Client: What is the target, and where does the binder sit?

Consultant: It is chondroitin synthase from Paraprevotella, possibly just one domain. The site is a largely hydrophobic helical surface bordered by loops and basic side chains. All structures and outcomes here are computed, not measured.

Client: Here is the target: MLSILIPTYNYVCVKLVTDLQQQAERLECPYEILVADDASEDAFKRENRKINGIPNCKYIELQENVGRSRIRNILGRLARYDFFLFLDCDGGIVNADFLARYKALLDKADVICGSILHPSKQPSPDVSLRYTYEKHAEHKFTAQKRMQHPYAMFRSFNFLISRSAFQACPFDETIRNYGYEDVMMGLALGRANVSVLHIDNPLMNEDIEKNAVFLHKTEESLRTLYVHRQKLGYCTGVLRLYGILQRMHLIFSILLLYRLLRRVIRRNLLGKRPSLGLFAFYKIGYYCNLAKERK

And the starting minibinder: SRYRRLRRRLRRYARSGGSSSSIHSDLREHAGSVDFEEFVEDIVILLKEFIARGDIDIAIDILLFVFHYLMLDMPH

Co-folded model of the target and the binder:
Amino acid sequence: MLSILIPTYNYVCVKLVTDLQQQAERLECPYEILVADDASEDAFKRENRKINGIPNCKYIELQENVGRSRIRNILGRLARYDFFLFLDCDGGIVNADFLARYKALLDKADVICGSILHPSKQPSPDVSLRYTYEKHAEHKFTAQKRMQHPYAMFRSFNFLISRSAFQACPFDETIRNYGYEDVMMGLALGRANVSVLHIDNPLMNEDIEKNAVFLHKTEESLRTLYVHRQKLGYCTGVLRLYGILQRMHLIFSILLLYRLLRRVIRRNLLGKRPSLGLFAFYKIGYYCNLAKERK
Amino acid sequence: SRYRRLRRRLRRYARSGGSSSSIHSDLREHAGSVDFEEFVEDIVILLKEFIARGDIDIAIDILLFVFHYLMLDMPH
Repeated sequence: MLSILIPTYNYVCVKLVTDLQQQAERLECPYEILVADDASEDAFKRENRKINGIPNCKYIELQENVGRSRIRNILGRLARYDFFLFLDCDGGIVNADFLARYKALLDKADVICGSILHPSKQPSPDVSLRYTYEKHAEHKFTAQKRMQHPYAMFRSFNFLISRSAFQACPFDETIRNYGYEDVMMGLALGRANVSVLHIDNPLMNEDIEKNAVFLHKTEESLRTLYVHRQKLGYCTGVLRLYGILQRMHLIFSILLLYRLLRRVIRRNLLGKRPSLGLFAFYKIGYYCNLAKERK
Repeated sequence: SRYRRLRRRLRRYARSGGSSSSIHSDLREHAGSVDFEEFVEDIVILLKEFIARGDIDIAIDILLFVFHYLMLDMPH
């Protein structure tokens, strides 16, 4: 009935798989847990091979890194059952009925999106940027709020999808770098009129990145956004704001301000008390700089 | 139309020195009542009009709302 599909890269997820297997046994329905490794370093593979010793679990090692979209599509092709539960490897189980909640809703929509939970207390001072950003998003985007824009709010971290819906809307493998693969999937779901239900079924994000790493990943994602901007259209705040600024002939002004302030803004974002307003400005300024350099 | 009602309210604020919170409330209501393409067109037209009239304070308030709404209140 249920294929639990977990892509992994350079992360040990034996505990997540163990917790899921214990819950899946209580469902009293056919299930499998497939973990696909995207050519991780040996230390991670050695630990994750322990997954093969867990009943109904399999650890599948790819020979080369194929990227976030392709590895999920590979998992979908390997899956035996009619419902796919995609979970990121850095997720942690927080509720004993996590799988039961999904099972109870299989007939309610083609896609069921769970929620993303973050620790109630910031784990360390050097993860302040991502922690502040994610706690703001967690507070703002309840399941009810996500249902106001169900396709725009699609996230790949924690979701269930029927086999037929996934075959109609696989991940876009043209996205080969970090970022926006889930936004692109959400667009495809909307165009295909696939039903999406958002629920409060949290998976804990247990890998909150250090400020410099998160800022670098943000920059990488903005490069991905620029490359795929025509497919993504105006479905993102960055592209929407950029369009307004372009129509108002403000691009050069914003770019000049960004270049003058970049160093000071980065000092704030890498510090203990990052401003989400400066982070937003950094994102639009970085994007304007990309657009300028690629003319 | 919704655009004309919004424009009328914003012009009233420009004359009377209305508060930023009233302007932002009216802009948020408009953003929720029209699709995004229409919202972008309306915002661009309003910004150009108020700048041309010399109502720079309200143009800045509109830009600050749009920045906050698109970059902090919207996904992605």

Consultant: The binder engages through helices 3 and 4 and its tail. Residues numbered up to 76 are the binder's; higher numbers are the target's.

Client: So if I introduce E41→Q + F67→Y, does binding go down?

Consultant: No, it is predicted to hold steady, so the start remains the incumbent. In helix 3, Q41 gives up the salt bridge to R247. In helix 4, Y67 keeps the ring's contacts with L241, A280 and F281 and adds hydrogen bonds to the G277 and F281 backbone. Loss and gain may cancel.

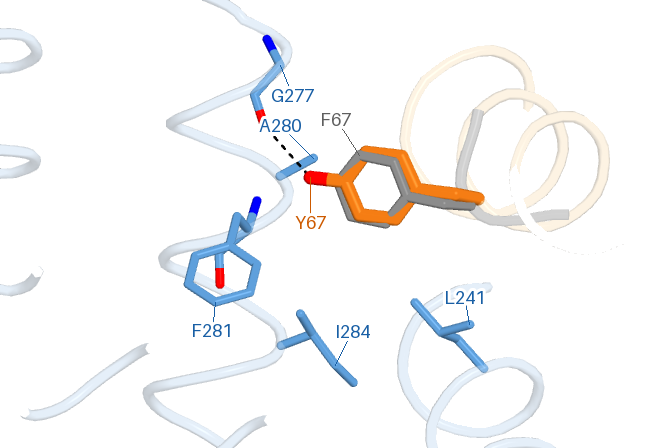
F67→Y beside target L241, G277, A280 and F281, with the old side chain gray, the new orange and target residues blue. Throughout, dashed lines are the polar contacts of just the one model drawn; the discussion ignores those that don't recur across predictions.

Client: Should P75→M + H76→Y go into the affinity-maturation round?

Consultant: Optional; predicted binding seems unaffected, and the incumbent stays. In the tail, M75 trades M153 for Y133, H136, A137 and F141. Y76 keeps histidine's hydrogen bonds to R155 and the G237 backbone but leaves V183 and T236.

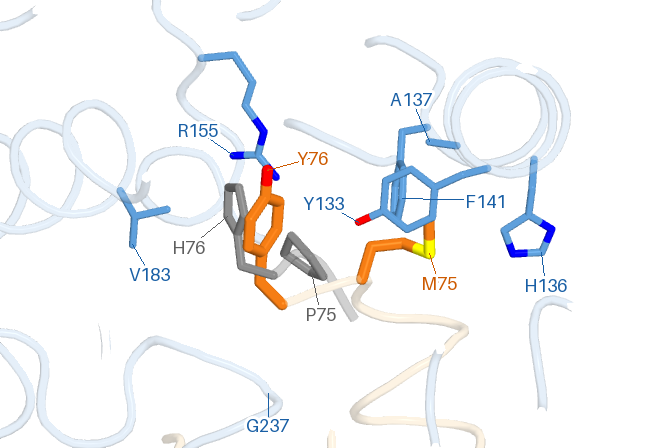
P75→M + H76→Y with target Y133, H136, F141, R155 and G237.

Client: Does L72→F reduce the binder's affinity for the target?

Consultant: Yes, modelled affinity decreases. Both side chains lie against L276 and A280 from helix 4, so the contacts don't explain it. The rigid ring may simply fit less comfortably.

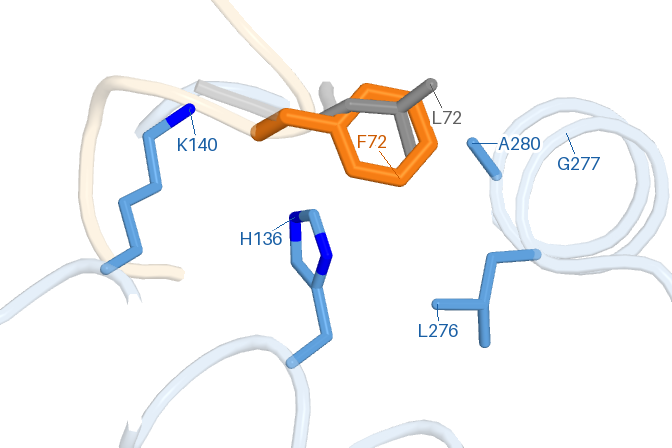
L72→F near target L276 and A280.

Client: What does K48→D + M71→E do to affinity?

Consultant: It lowers it sharply in the prediction, leaving no reliable docking arrangement. K48 in helix 3 originally rests on M248, and M71 in helix 4 nestles among V238, L241, A280 and K283. Burying a carboxylate there would plausibly be costly, though either swap could be responsible.

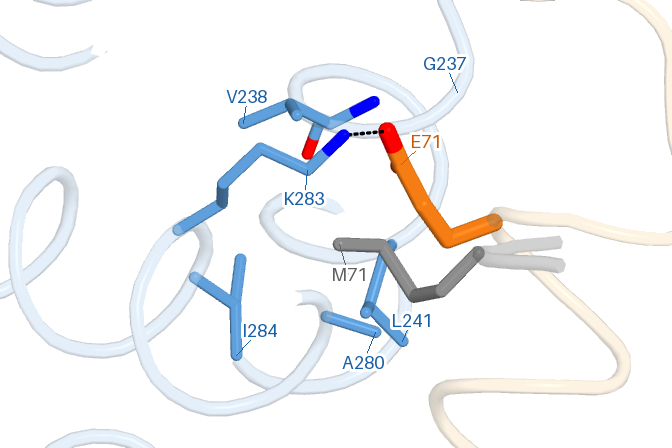
M71→E with target V238, L241, A280 and K283.

Client: How does the K48→E + L70→I variant stack up against the incumbent?

Consultant: Far behind on predicted binding. E48 still meets M248, while I70 in helix 4 keeps G237 and R240 but loses L241. Branching near the backbone may shorten its useful reach, but the charge reversal could matter too.

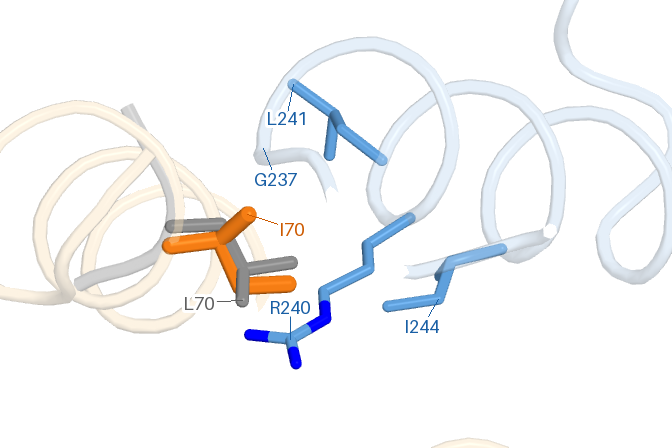
L70→I beside target G237, R240 and L241.

Client: If I introduce S25→A + M74→L, does binding go down?

Consultant: No, it is predicted to go up, and this becomes the incumbent. Position 25 in helix 2 makes no lasting target contact either way. In the tail, L74 only grazes F141 and R240, as methionine does, plus H149. The contacts offer little explanation. Alanine may stabilize its helix, but neither swap can be credited alone.

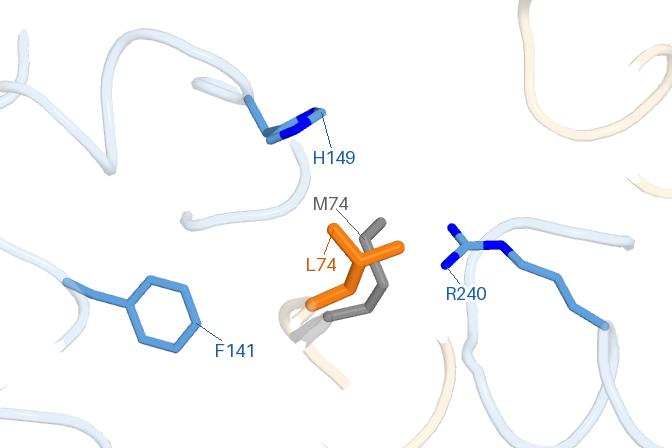
M74→L near target F141, H149 and R240.

Client: Should V44→D + H76→V go into the maturation round?

Consultant: No; it seems to undermine predicted binding severely. V44 in helix 3 fits against I244, R247 and M248, whereas aspartate merely brushes M248. V76 retains V183 and the G237 backbone bond but cannot supply histidine's side-chain hydrogen bond to R155. Both losses probably count.

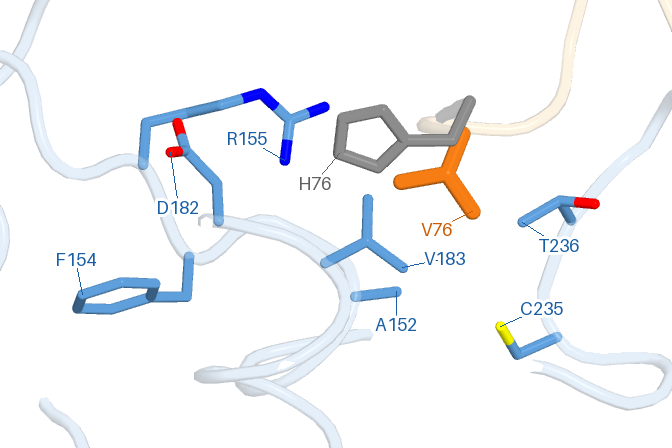
H76→V among target A152, R155, V183 and T236.

Client: Does D73→E + P75→M reduce affinity?

Consultant: Yes, computed affinity decreases. At the end of helix 4, the longer E73 still touches K140 but loses the salt bridge. M75 again moves toward Y133 and H136, leaving A152 and M153. Since M75 also appears in a level variant, the lost bridge is the likelier cause, though that is unproven.

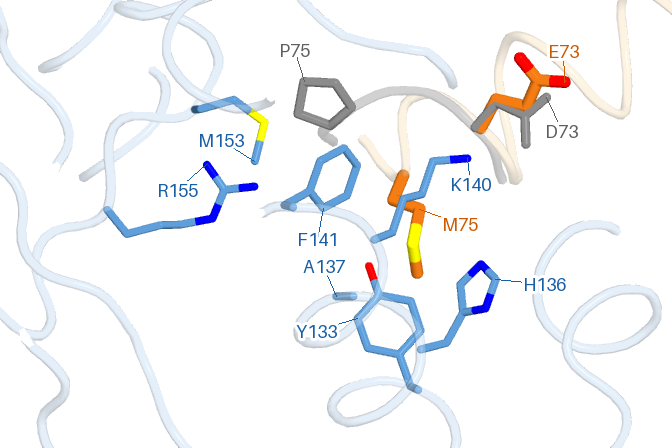
D73→E + P75→M with target Y133, H136, K140, F141 and M153.

Client: What does K48→Y do to affinity?

Consultant: It lowers the predicted affinity. Tyrosine keeps the M248 contact and adds a hydrogen bond to the R247 backbone, while V40 slips away from Y234. That leaves the cause unclear; an extra hydrogen bond is no guarantee of improvement.

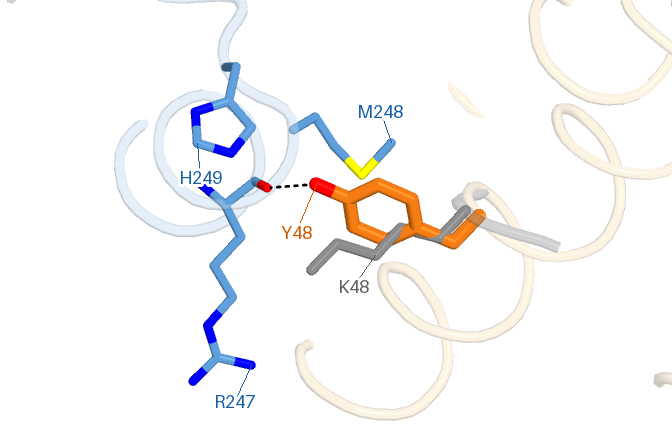
K48→Y beside target R247 and M248.

Client: How does the E41→F variant compare with the incumbent?

Consultant: It falls behind in modelled binding. The ring leans against R247 where glutamate forms a salt bridge, which suggests that nonpolar contact is a poor substitute for charge pairing here.

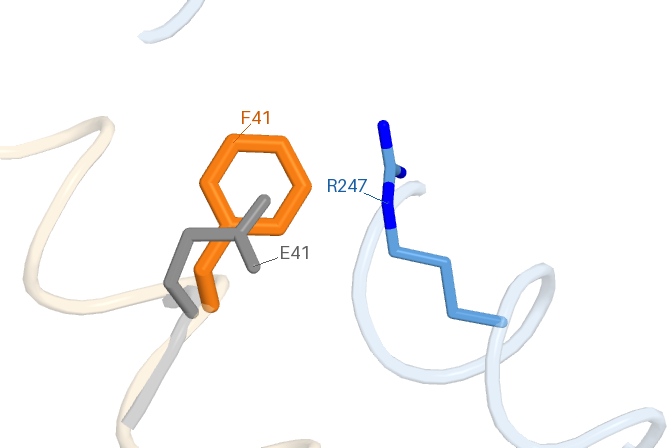
E41→F next to target R247.

Client: So with I43→S, does binding go down?

Consultant: Yes, it is expected to drop. I43 in helix 3 meets I244, but the small, polar serine makes no lasting contact, and the binder docks differently. The isoleucine probably helps hold the helix in place.

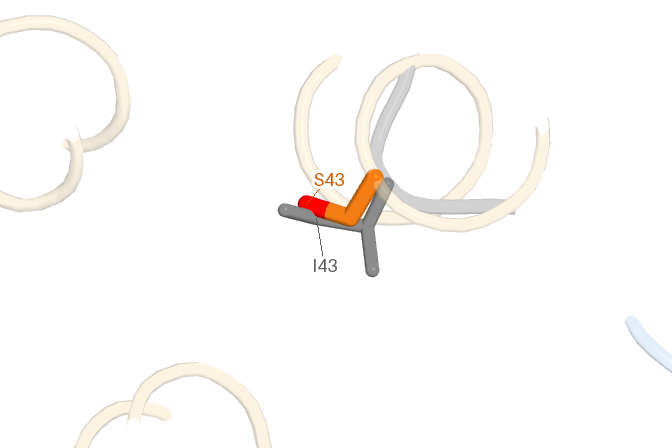
I43→S with the old binder laid onto the new pose, and no target residue close enough to draw.

Client: Should L63→E + H76→W go into the maturation round?

Consultant: No; predicted binding suffers greatly. L63 in helix 4 makes a hydrophobic contact with L250 that glutamate abandons. W76 reaches A152, V183 and T236 and hydrogen-bonds to the A152 backbone, but loses the bonds to R155 and G237. The blame cannot be divided.

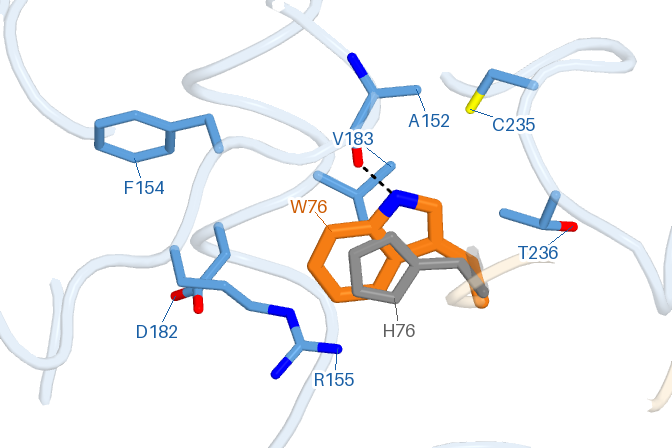
H76→W among target A152, R155, V183 and T236.

Client: Does V44→N + I51→S reduce affinity?

Consultant: Yes, modelled affinity falls steeply. N44 keeps only R247, losing I244 and M248, and neighboring I43 also leaves I244. Position 51, further along helix 3, only skims M248 either way. As with aspartate, a polar group at 44 seems unsuited to this greasy patch, though S51 may contribute.

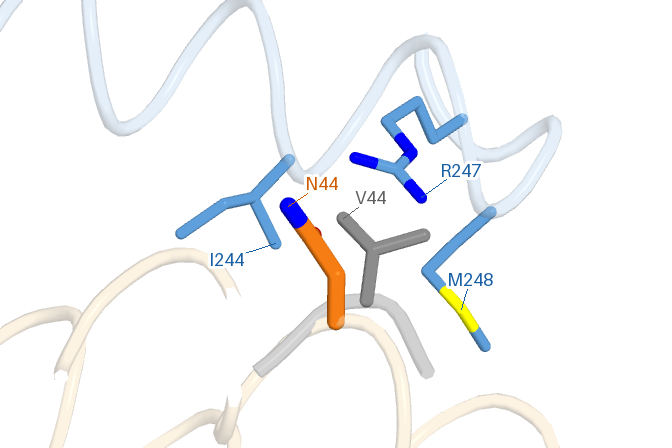
V44→N beside target I244, R247 and M248.

Client: What does L47→V + H76→Q do to affinity?

Consultant: It lowers it greatly in the prediction. The shorter V47 in helix 3 still reaches M248, but I43 and V44 both lose I244. Q76 exchanges R155, V183 and G237 for a hydrogen bond to K283. Both the helix and the tail appear to loosen.

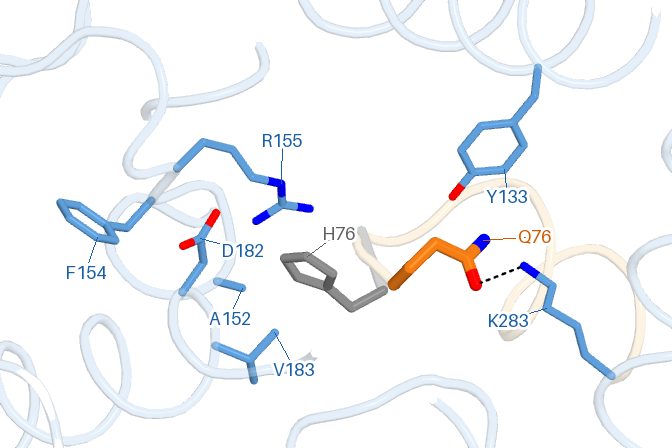
H76→Q with target R155, V183 and K283.

Client: How does the L72→E variant stack up against the incumbent?

Consultant: Far behind on computed binding. Glutamate gives up L276 and A280, making only a backbone hydrogen bond to K140. Together with the phenylalanine result, this suggests the spot favors a nonpolar side chain of about leucine's size and shape.

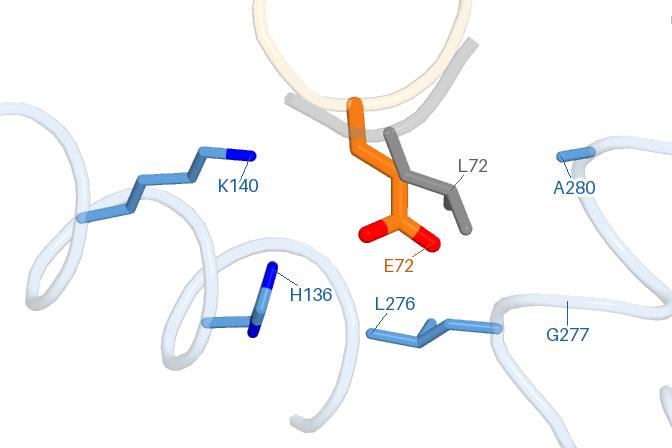
L72→E near target K140, L276 and A280.

Client: If I introduce E41→L + M71→H, does binding go down?

Consultant: Yes, a large drop is predicted, and the binder sits differently. L41 loses the R247 salt bridge and touches M248 instead. H71 leaves methionine's pocket around V238, L241 and A280 for Y133, H136, A137 and F141. Removing a charge pair and a hydrophobic anchor together probably unseats it.

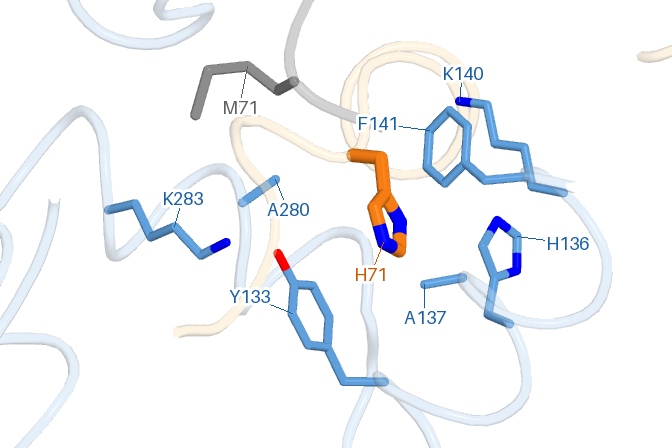
M71→H with target Y133, H136, F141, A280 and K283.

Client: Should V40→D go into the maturation round?

Consultant: Yes; it seems to boost predicted binding, and it becomes the incumbent. V40 in helix 3 touches Y234 and I244. Aspartate gives up Y234, keeps I244 and forms a salt bridge with R240, while L70 gains contact with G237. Unlike D44, this carboxylate finds a charged partner, which likely explains the gain.

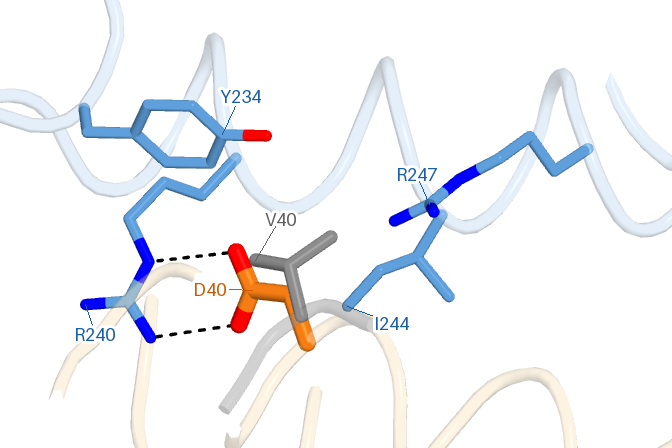
V40→D beside target Y234, R240 and I244.

Client: Which design is best overall?

Consultant: The one carrying S25→A + V40→D + M74→L. Its modelled interface is confident, and it is predicted to bind far better than the start.

Its sequence is: SRYRRLRRRLRRYARSGGSSSSIHADLREHAGSVDFEEFDEDIVILLKEFIARGDIDIAIDILLFVFHYLMLDLPH

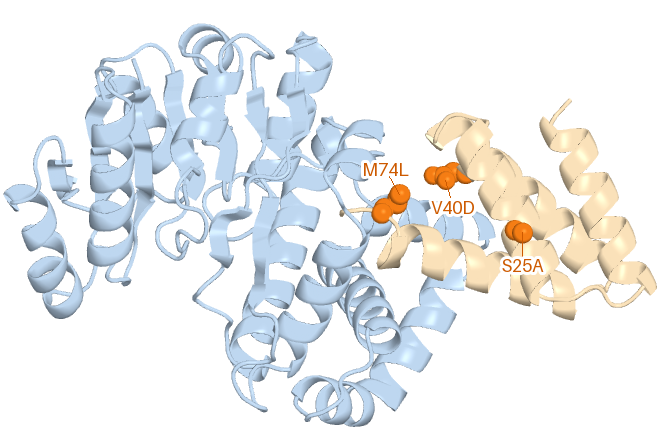
The whole final complex, with the target pale blue, the binder pale orange and side chains that differ from the start as orange spheres.

Client: So what does this target want from a binder?

Consultant: The predictions favor a hydrophobic center edged with acids. I43, V44 and L47 cover I244 and M248, while L63, F67, L70, M71 and L72 cover L250, L241, V238, L276 and A280. Around them, D40, E41 and D73 pair with R240, R247 and K140.

They also favor keeping K48 against M248, and P75 and H76 in the tail near A152, M153 and G237, along with the A25 and L74 pair. Y67, and M75 with Y76, appear tolerable in the combinations tried. They disfavor polar or charged swaps in the hydrophobic center, a phenyl ring at 72, and nonpolar replacements for E41. The evidence is firmest at 40, 41, 43, 48 and 72, where swaps stand alone; elsewhere it rests on paired changes.